# Fitting a nanobody to bleomycin resistance protein

The surface this nanobody covers on the bacterial bleomycin resistance protein is a stretch of β-sheet with its adjoining loops. Tryptophans and methionines lie among polar side chains, and both acidic and basic groups are within reach.

Target sequence: MTTFTALRPVLWTENIDETIGFYTRILGFTLMGRNDDWQWASIRKDDIQIMLSQPNAHEKKEGIGFTGSFYFNVDDVDDLWEDLKTKAKICYEIETFDWDMREFAVYDNNGYILQFGQPVDNIGNTE

Starting nanobody: QVQLVESGGGLVQAGGSLTLSCVASGRTSSIGYMGWFRQAPGKEREFVAAINLGVRSTNYADSVKGRFTISRDDAKNTVYLQMNSLKPEETAVYYCAAFVVIFTEDDITGEDYWGQGTQVTVSS

Here is the predicted structure of the unmutated complex.
Amino acid sequence: MTTFTALRPVLWTENIDETIGFYTRILGFTLMGRNDDWQWASIRKDDIQIMLSQPNAHEKKEGIGFTGSFYFNVDDVDDLWEDLKTKAKICYEIETFDWDMREFAVYDNNGYILQFGQPVDNIGNTE
Amino acid sequence: QVQLVESGGGLVQAGGSLTLSCVASGRTSSIGYMGWFRQAPGKEREFVAAINLGVRSTNYADSVKGRFTISRDDAKNTVYLQMNSLKPEETAVYYCAAFVVIFTEDDITGEDYWGQGTQVTVSS
């Protein structure tokens, strides 16, 4: 039986440099590799690895075609909210929801929805 | 390691056509992108065209759009650059290049590989 050992999304962006800036300066990712000739980058925060690539003209005709979101579990969602709420475009404000998560969401510079959540049971246990 | 060998360069009259070929060998399964760059005398090397070998998307410099076409052989180790309606200012050494995306347990990085180049001369 084949084991899946990692998931490493490739995010399409017309603005590689701007996207590197959003993820590194605003979200605290580290730039792991970059090649301007190929319009490619690799970024990482903790165990999360993301590749960035420029789409071709066919793939851009209606903008970003991804209709989902990226959901990040974080160890202190309230601290992250206080940091991000004035730095990023807000999708929805921080709230504790009926499914026992405290979460909020922002848009990245390309319009991808980034959700950040912390289980209610873990609030107050943050080290 | 990846090795790249270009062919198809030469002398052509303005308005003419050439097809460049690039054959990749070695660790070709790790190549993410292949493409073409060119360097005219006294100028910096510039991007011409690229193809993502995974999703088959292509990208072109604005100066060659509509005249140049990059394509990949079904064998997956060869890319072609069809150059039509060539202009004298396109005289340059054309380099095949590959970009290898390296996946380790801890990170994703990349390395460039370059061919020796092939001369294209477009007479006016």

All structures and effects on binding here are a prediction model's plausible estimates, not measurements. Numbering runs sequentially along each chain, without an antibody scheme, and every mutation is in the nanobody.

## Candidate 1: Asn52→Trp + Glu105→Pro + Thr109→Tyr

One mutation falls in CDR2 and two in CDR3. The starting nanobody has no reliable placement on the target, so the old contacts are unknown. Predicted affinity is essentially unchanged. The placement stays uncertain, and the start remains the current lead.

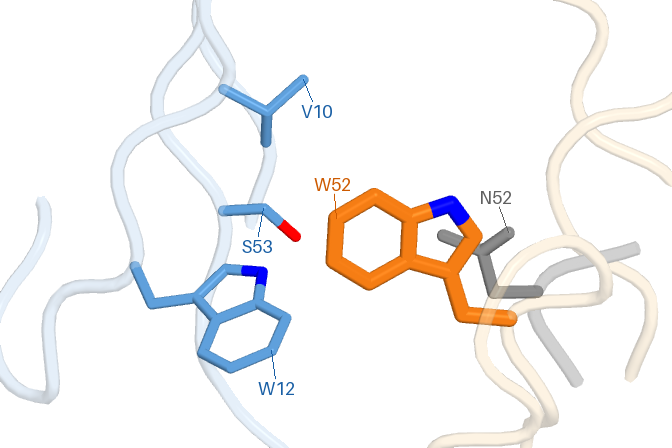
Asn52→Trp near target Val10, Trp12 and Ser53, with the old side chain gray, the new one orange and target residues blue. Only one of the repeated predictions is pictured each time, with dashes for its possible hydrogen bonds; the discussion ignores those that don't recur across predictions.

## Candidate 2: Tyr33→Arg + Phe99→Leu

Two aromatics with unknown partners are replaced, in CDR1 and CDR3 respectively. The candidate ranks worse and is dropped. Neither design docks convincingly, so contacts offer no explanation.

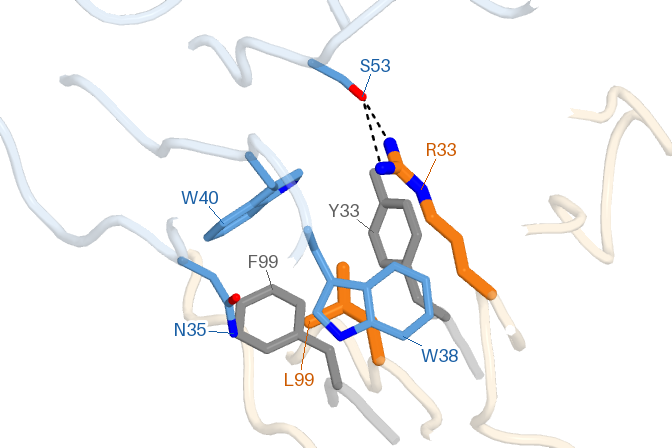
Tyr33→Arg and Phe99→Leu with target Asn35, Trp38, Trp40 and Ser53.

## Candidate 3: Asn52→Trp + Ile108→Val + Thr109→Tyr

Two mutations from candidate 1 return alongside a shortening of CDR3's Ile108, whose contacts are also unknown. Predicted affinity rises, and this becomes the current lead.

A defined pose emerges. Val108 rests against target Arg8 and Met51, with a backbone hydrogen bond to target Ser42. Trp52 meets target Asn56, while Tyr109 grazes target Trp40. The advantage over candidate 1 could come from valine, from keeping Glu105 instead of proline, or both.

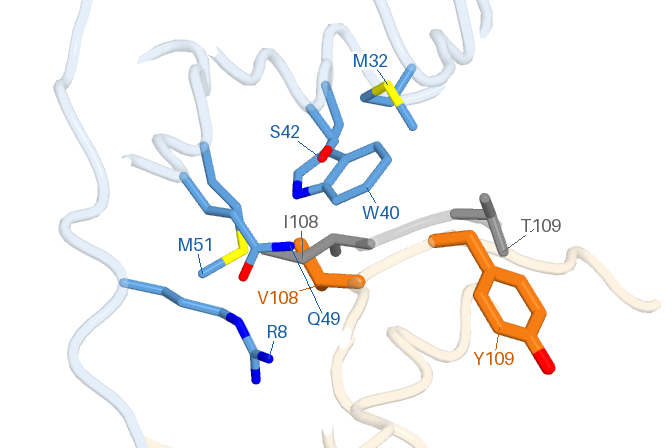
Ile108→Val and Thr109→Tyr with target Arg8, Trp40, Ser42 and Met51.

## Candidate 4: Gly35→Asn + Asp107→Phe

Gly35 in CDR1 brushes target Trp38, and Asp107 in CDR3 forms a salt bridge with target Arg44. The result is a predicted loss, and the pose becomes uncertain. Added bulk at either site may crowd the interface.

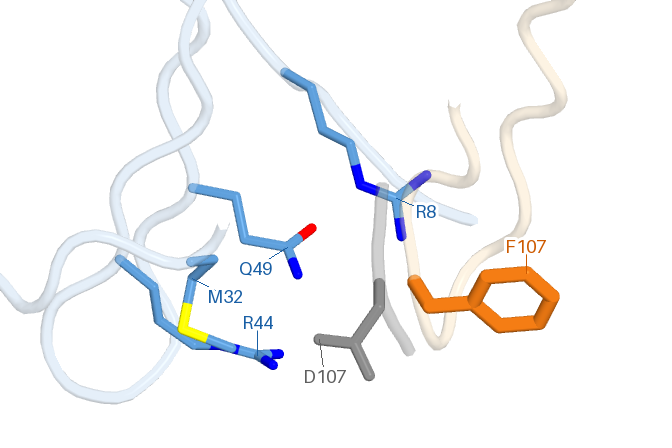
Asp107→Phe, overlaid on the current lead's pose, with target Arg8, Met32, Arg44 and Gln49.

## Candidate 5: Phe99→Leu + Thr104→Ser + Asp112→Ser

Within CDR3, Phe99 lies against target Asn35, Trp38 and Trp40, and the Thr104 backbone bonds to target Arg8. Asp112 hydrogen-bonds to target Asn35 but sits near the like charge of target Asp37. Predicted affinity falls. With no dependable pose left, I can only suspect that leucine poorly replaces a flat ring against the tryptophans.

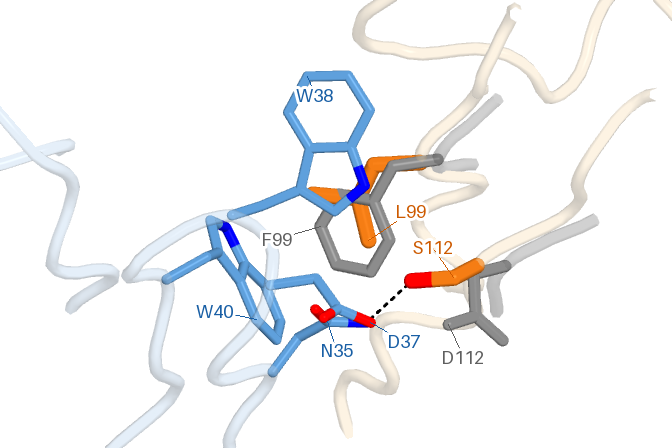
Phe99→Leu and Asp112→Ser with target Asn35, Asp37, Trp38 and Trp40.

## Candidate 6: Tyr33→Arg + Thr104→Ser + Asp112→Ser

The same serines now accompany replacement of Tyr33, which leans on target Trp38. This combination ranks better and is carried forward.

Arg33 keeps that packing and adds hydrogen bonds to the target's Trp38 backbone and Ser53. Ser112 bonds to target Asn35 and Trp38, probably also relieving charge repulsion, while Ser104 only skims target Arg8. Nanobody Asn59 gains bonds to the target backbone at Pro55 and Ala57. No mutation is isolated, but the contrast with candidate 5 favors Arg33, Phe99 or both.

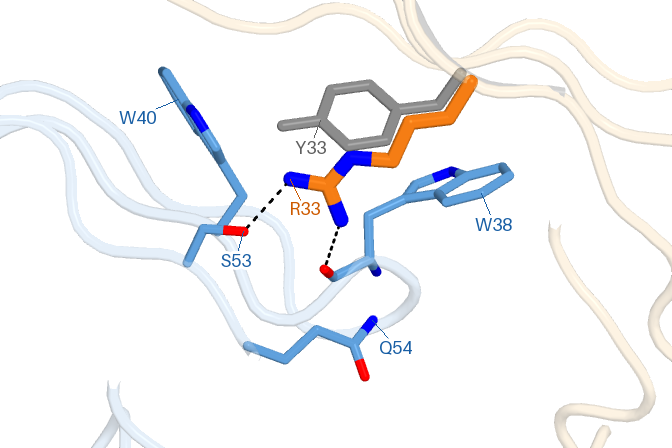
Tyr33→Arg with target Trp38, Trp40, Ser53 and Gln54.

## Candidate 7: Arg33→Gln + Phe99→Leu + Tyr109→Thr

Arg33 links target Trp38 and Ser53, Phe99 covers the tryptophan pair, and Tyr109 lightly touches target Trp40. Predicted affinity falls sharply.

Gln33 still meets target Trp38 but lacks arginine's hydrogen bonds, while Leu99 and Thr109 keep their predecessors' partners. Glutamine's shorter reach is a likely cause, though losing the rings may also matter.

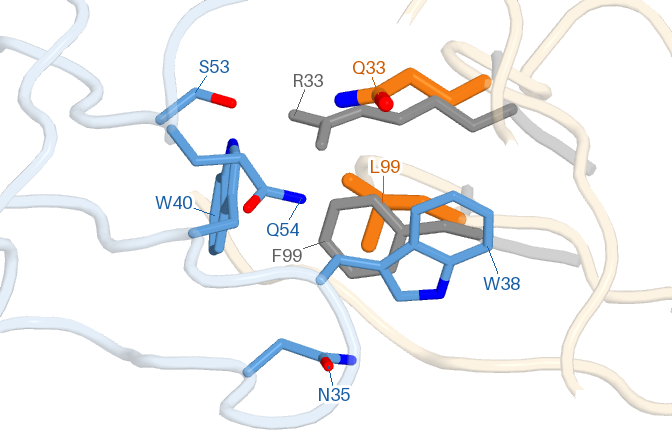
Arg33→Gln and Phe99→Leu with target Asn35, Trp38, Trp40 and Ser53.

## Candidate 8: Val55→Gly + Asn59→Tyr + Phe99→Asn

In CDR2, Val55 grazes target Asn56, while Asn59 packs against it and bonds to the flanking backbone. Phe99 sits on the target tryptophans. A large predicted loss follows, with no trustworthy pose. Tyrosine probably cannot reproduce those backbone bonds, and a small amide seems ill suited to covering indole rings.

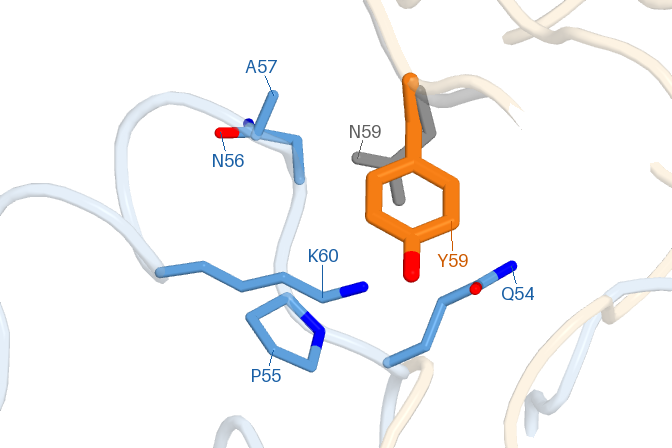
Asn59→Tyr, overlaid on the current lead's pose, with target Pro55, Asn56 and Ala57.

## Candidate 9: Ser57→Gly + Val101→Leu + Asp107→Ala

Ser57 in CDR2 contacts target Asn56, Val101 in CDR3 contacts target Trp40, and Asp107 pairs with target Arg44. Together the mutations are predicted to boost binding, and all enter the current lead.

Ala107 settles against target Met32, and nanobody Asp106 takes over the salt bridge. Leu101 stays on target Trp40, while Gly57 makes only glancing contacts. The gain may come from adding nonpolar packing while preserving the charge pair.

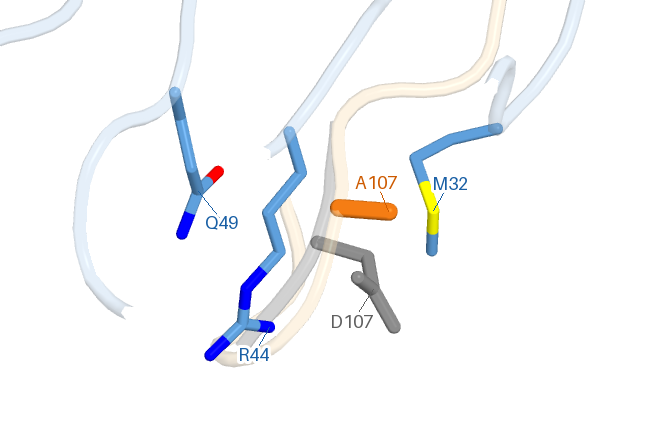
Asp107→Ala with target Met32, Arg44 and Gln49.

## Candidate 10: Ala50→Gly + Asn59→Arg + Val108→Leu

Ala50 in CDR2 just reaches target Trp38, Asn59 holds the target loop from Gln54 to Ala57, and Val108 nestles among target Arg8, Trp40 and Met51. The ranking hardly moves, so the current lead stands.

Arg59 forms a salt bridge with target Glu14, but Leu108 loses target Trp40 and the backbone bond to target Ser42, and Gly50 has no steady partner. These effects plausibly cancel.

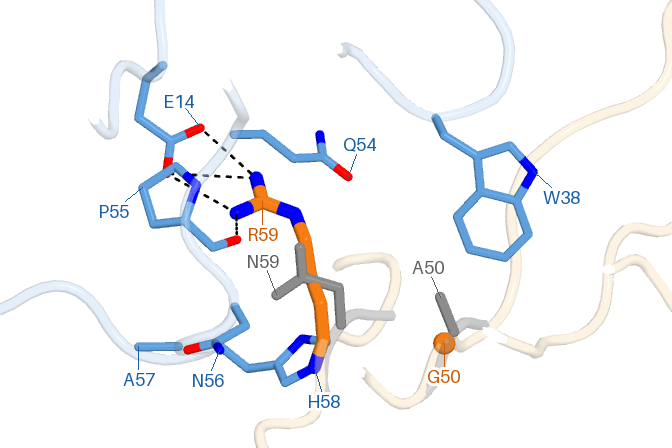
Ala50→Gly and Asn59→Arg with target Glu14, Trp38, Gln54 and Pro55.

## Candidate 11: Ile102→Leu + Ala107→Gly + Gly110→Ser

In CDR3, Ile102 has no consistent contact, Ala107 touches target Met32, and the Gly110 backbone bonds to target Asn35. Predicted affinity holds level, and nothing is kept.

Ser110 bonds to target Asn35 and packs against target Trp40, while Leu102 remains unengaged. Gly107 gives up target Met32 and nanobody Asn59 loses loop contacts, perhaps offsetting any benefit from serine.

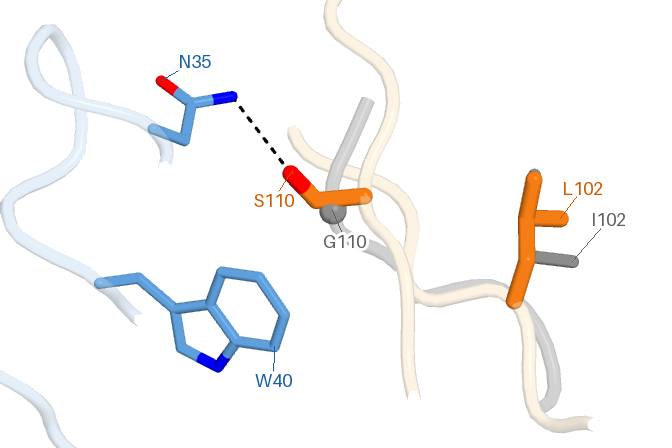
Ile102→Leu and Gly110→Ser with target Asn35 and Trp40.

## Candidate 12: Ala98→Leu + Phe99→Ala + Ser112→Asn

These CDR3 residues all meet target Trp38: Ala98 marginally, Phe99 by packing and Ser112 through a hydrogen bond. The candidate ranks far worse and cannot be placed reliably. Removing the ring probably leaves a hollow, though the two enlargements could also interfere.

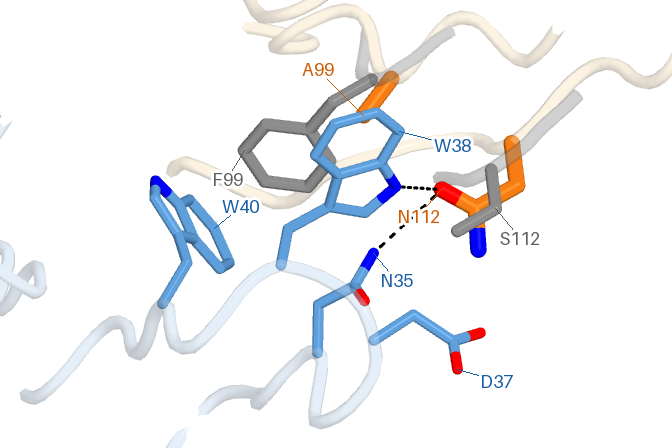
Phe99→Ala and Ser112→Asn with target Asn35, Asp37, Trp38 and Trp40.

## Candidate 13: Phe99→Tyr + Gly110→Asn

Phe99 and Gly110 both contact target Asn35, beside the tryptophans. The pair is predicted to diminish binding.

Tyr99 retains both tryptophans and hydrogen-bonds to target Trp40, but leaves target Asn35. Asn110 bonds to that asparagine and packs against it and target Trp40. The contacts do not readily explain the loss; burying extra polar groups may cost more than it returns.

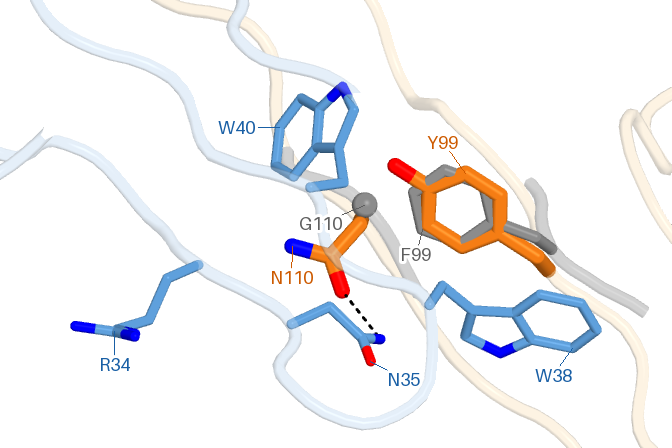
Phe99→Tyr and Gly110→Asn with target Asn35, Trp38 and Trp40.

## Candidate 14: Arg33→Ile + Ala98→Pro + Ala107→Leu

Arg33 bonds to target Trp38 and Ser53, Ala98 brushes that tryptophan, and Ala107 rests on target Met32. Predicted affinity falls steeply, leaving no credible pose. Isoleucine cannot supply arginine's hydrogen bonds, proline may distort the base of CDR3, and leucine may be too bulky; any could be responsible.

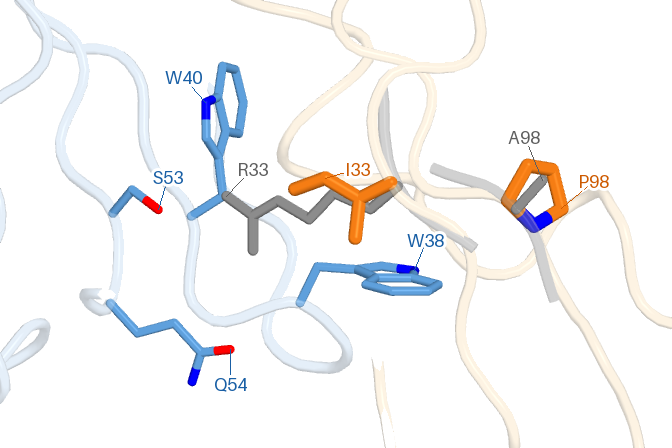
Arg33→Ile and Ala98→Pro, overlaid on the current lead's pose, with target Trp38, Trp40 and Ser53.

## Candidate 15: Ser104→Leu + Gly110→Ser

Both old residues bond through their backbones, Ser104 to target Arg8 and Gly110 to target Asn35. This brings a predicted gain, and both mutations are kept.

Leu104 preserves its backbone bond. Ser110 again bonds to target Asn35 and adds packing against target Trp40, this time with nanobody Ala107 intact. That packing may outweigh contacts lost by nanobody Asn59 and Phe103, although leucine could also contribute.

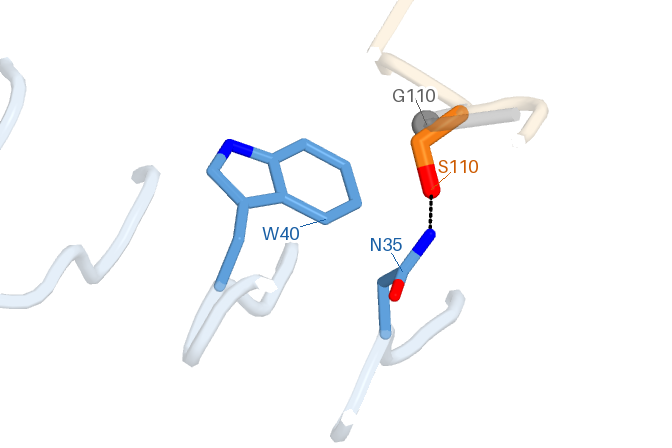
Gly110→Ser with target Asn35 and Trp40.

## What this target wants

Candidate 15 is the best design overall, accumulating the changes from candidates 3, 6, 9 and 15. It ranks far better than the start, with a moderately confident predicted interface.

Final nanobody: QVQLVESGGGLVQAGGSLTLSCVASGRTSSIGRMGWFRQAPGKEREFVAAIWLGVRGTNYADSVKGRFTISRDDAKNTVYLQMNSLKPEETAVYYCAAFVLIFLEDAVYSESYWGQGTQVTVSS

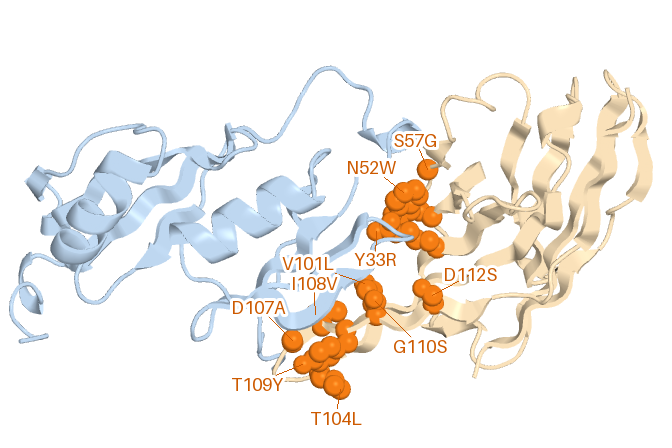
The final complex, with the target pale blue, the nanobody pale orange and side chains that differ from the start as orange spheres.

The predictions favor covering target Trp38 and Trp40 with nonpolar side chains, here the nanobody's Ala97, Phe99 and Leu101, helped by framework Phe37. Around this core they favor a long hydrogen-bond donor, Arg33, and small hydroxyl-bearing residues, Ser110 and Ser112, beside target Asn35. Framework Arg45 and Trp114 meet target Asp37 with a complementary charge and packing.

Across the sheet, the preferred nanobody residues are compact: Ala107 on target Met32 and Val108 on target Met51. The CDR3 backbone supplies hydrogen bonds to target Arg8, Ser42, Arg44 and Gln49, while Trp52 in CDR2 covers target Gln54 and Asn56.

The predictions argue against replacing nanobody Phe99, shortening Arg33, putting bulk at position 107 or, more tentatively, placing an acid near target Asp37. Each warning rests on combined mutations, but the first has the broadest support: every candidate that replaces Phe99 ranks worse.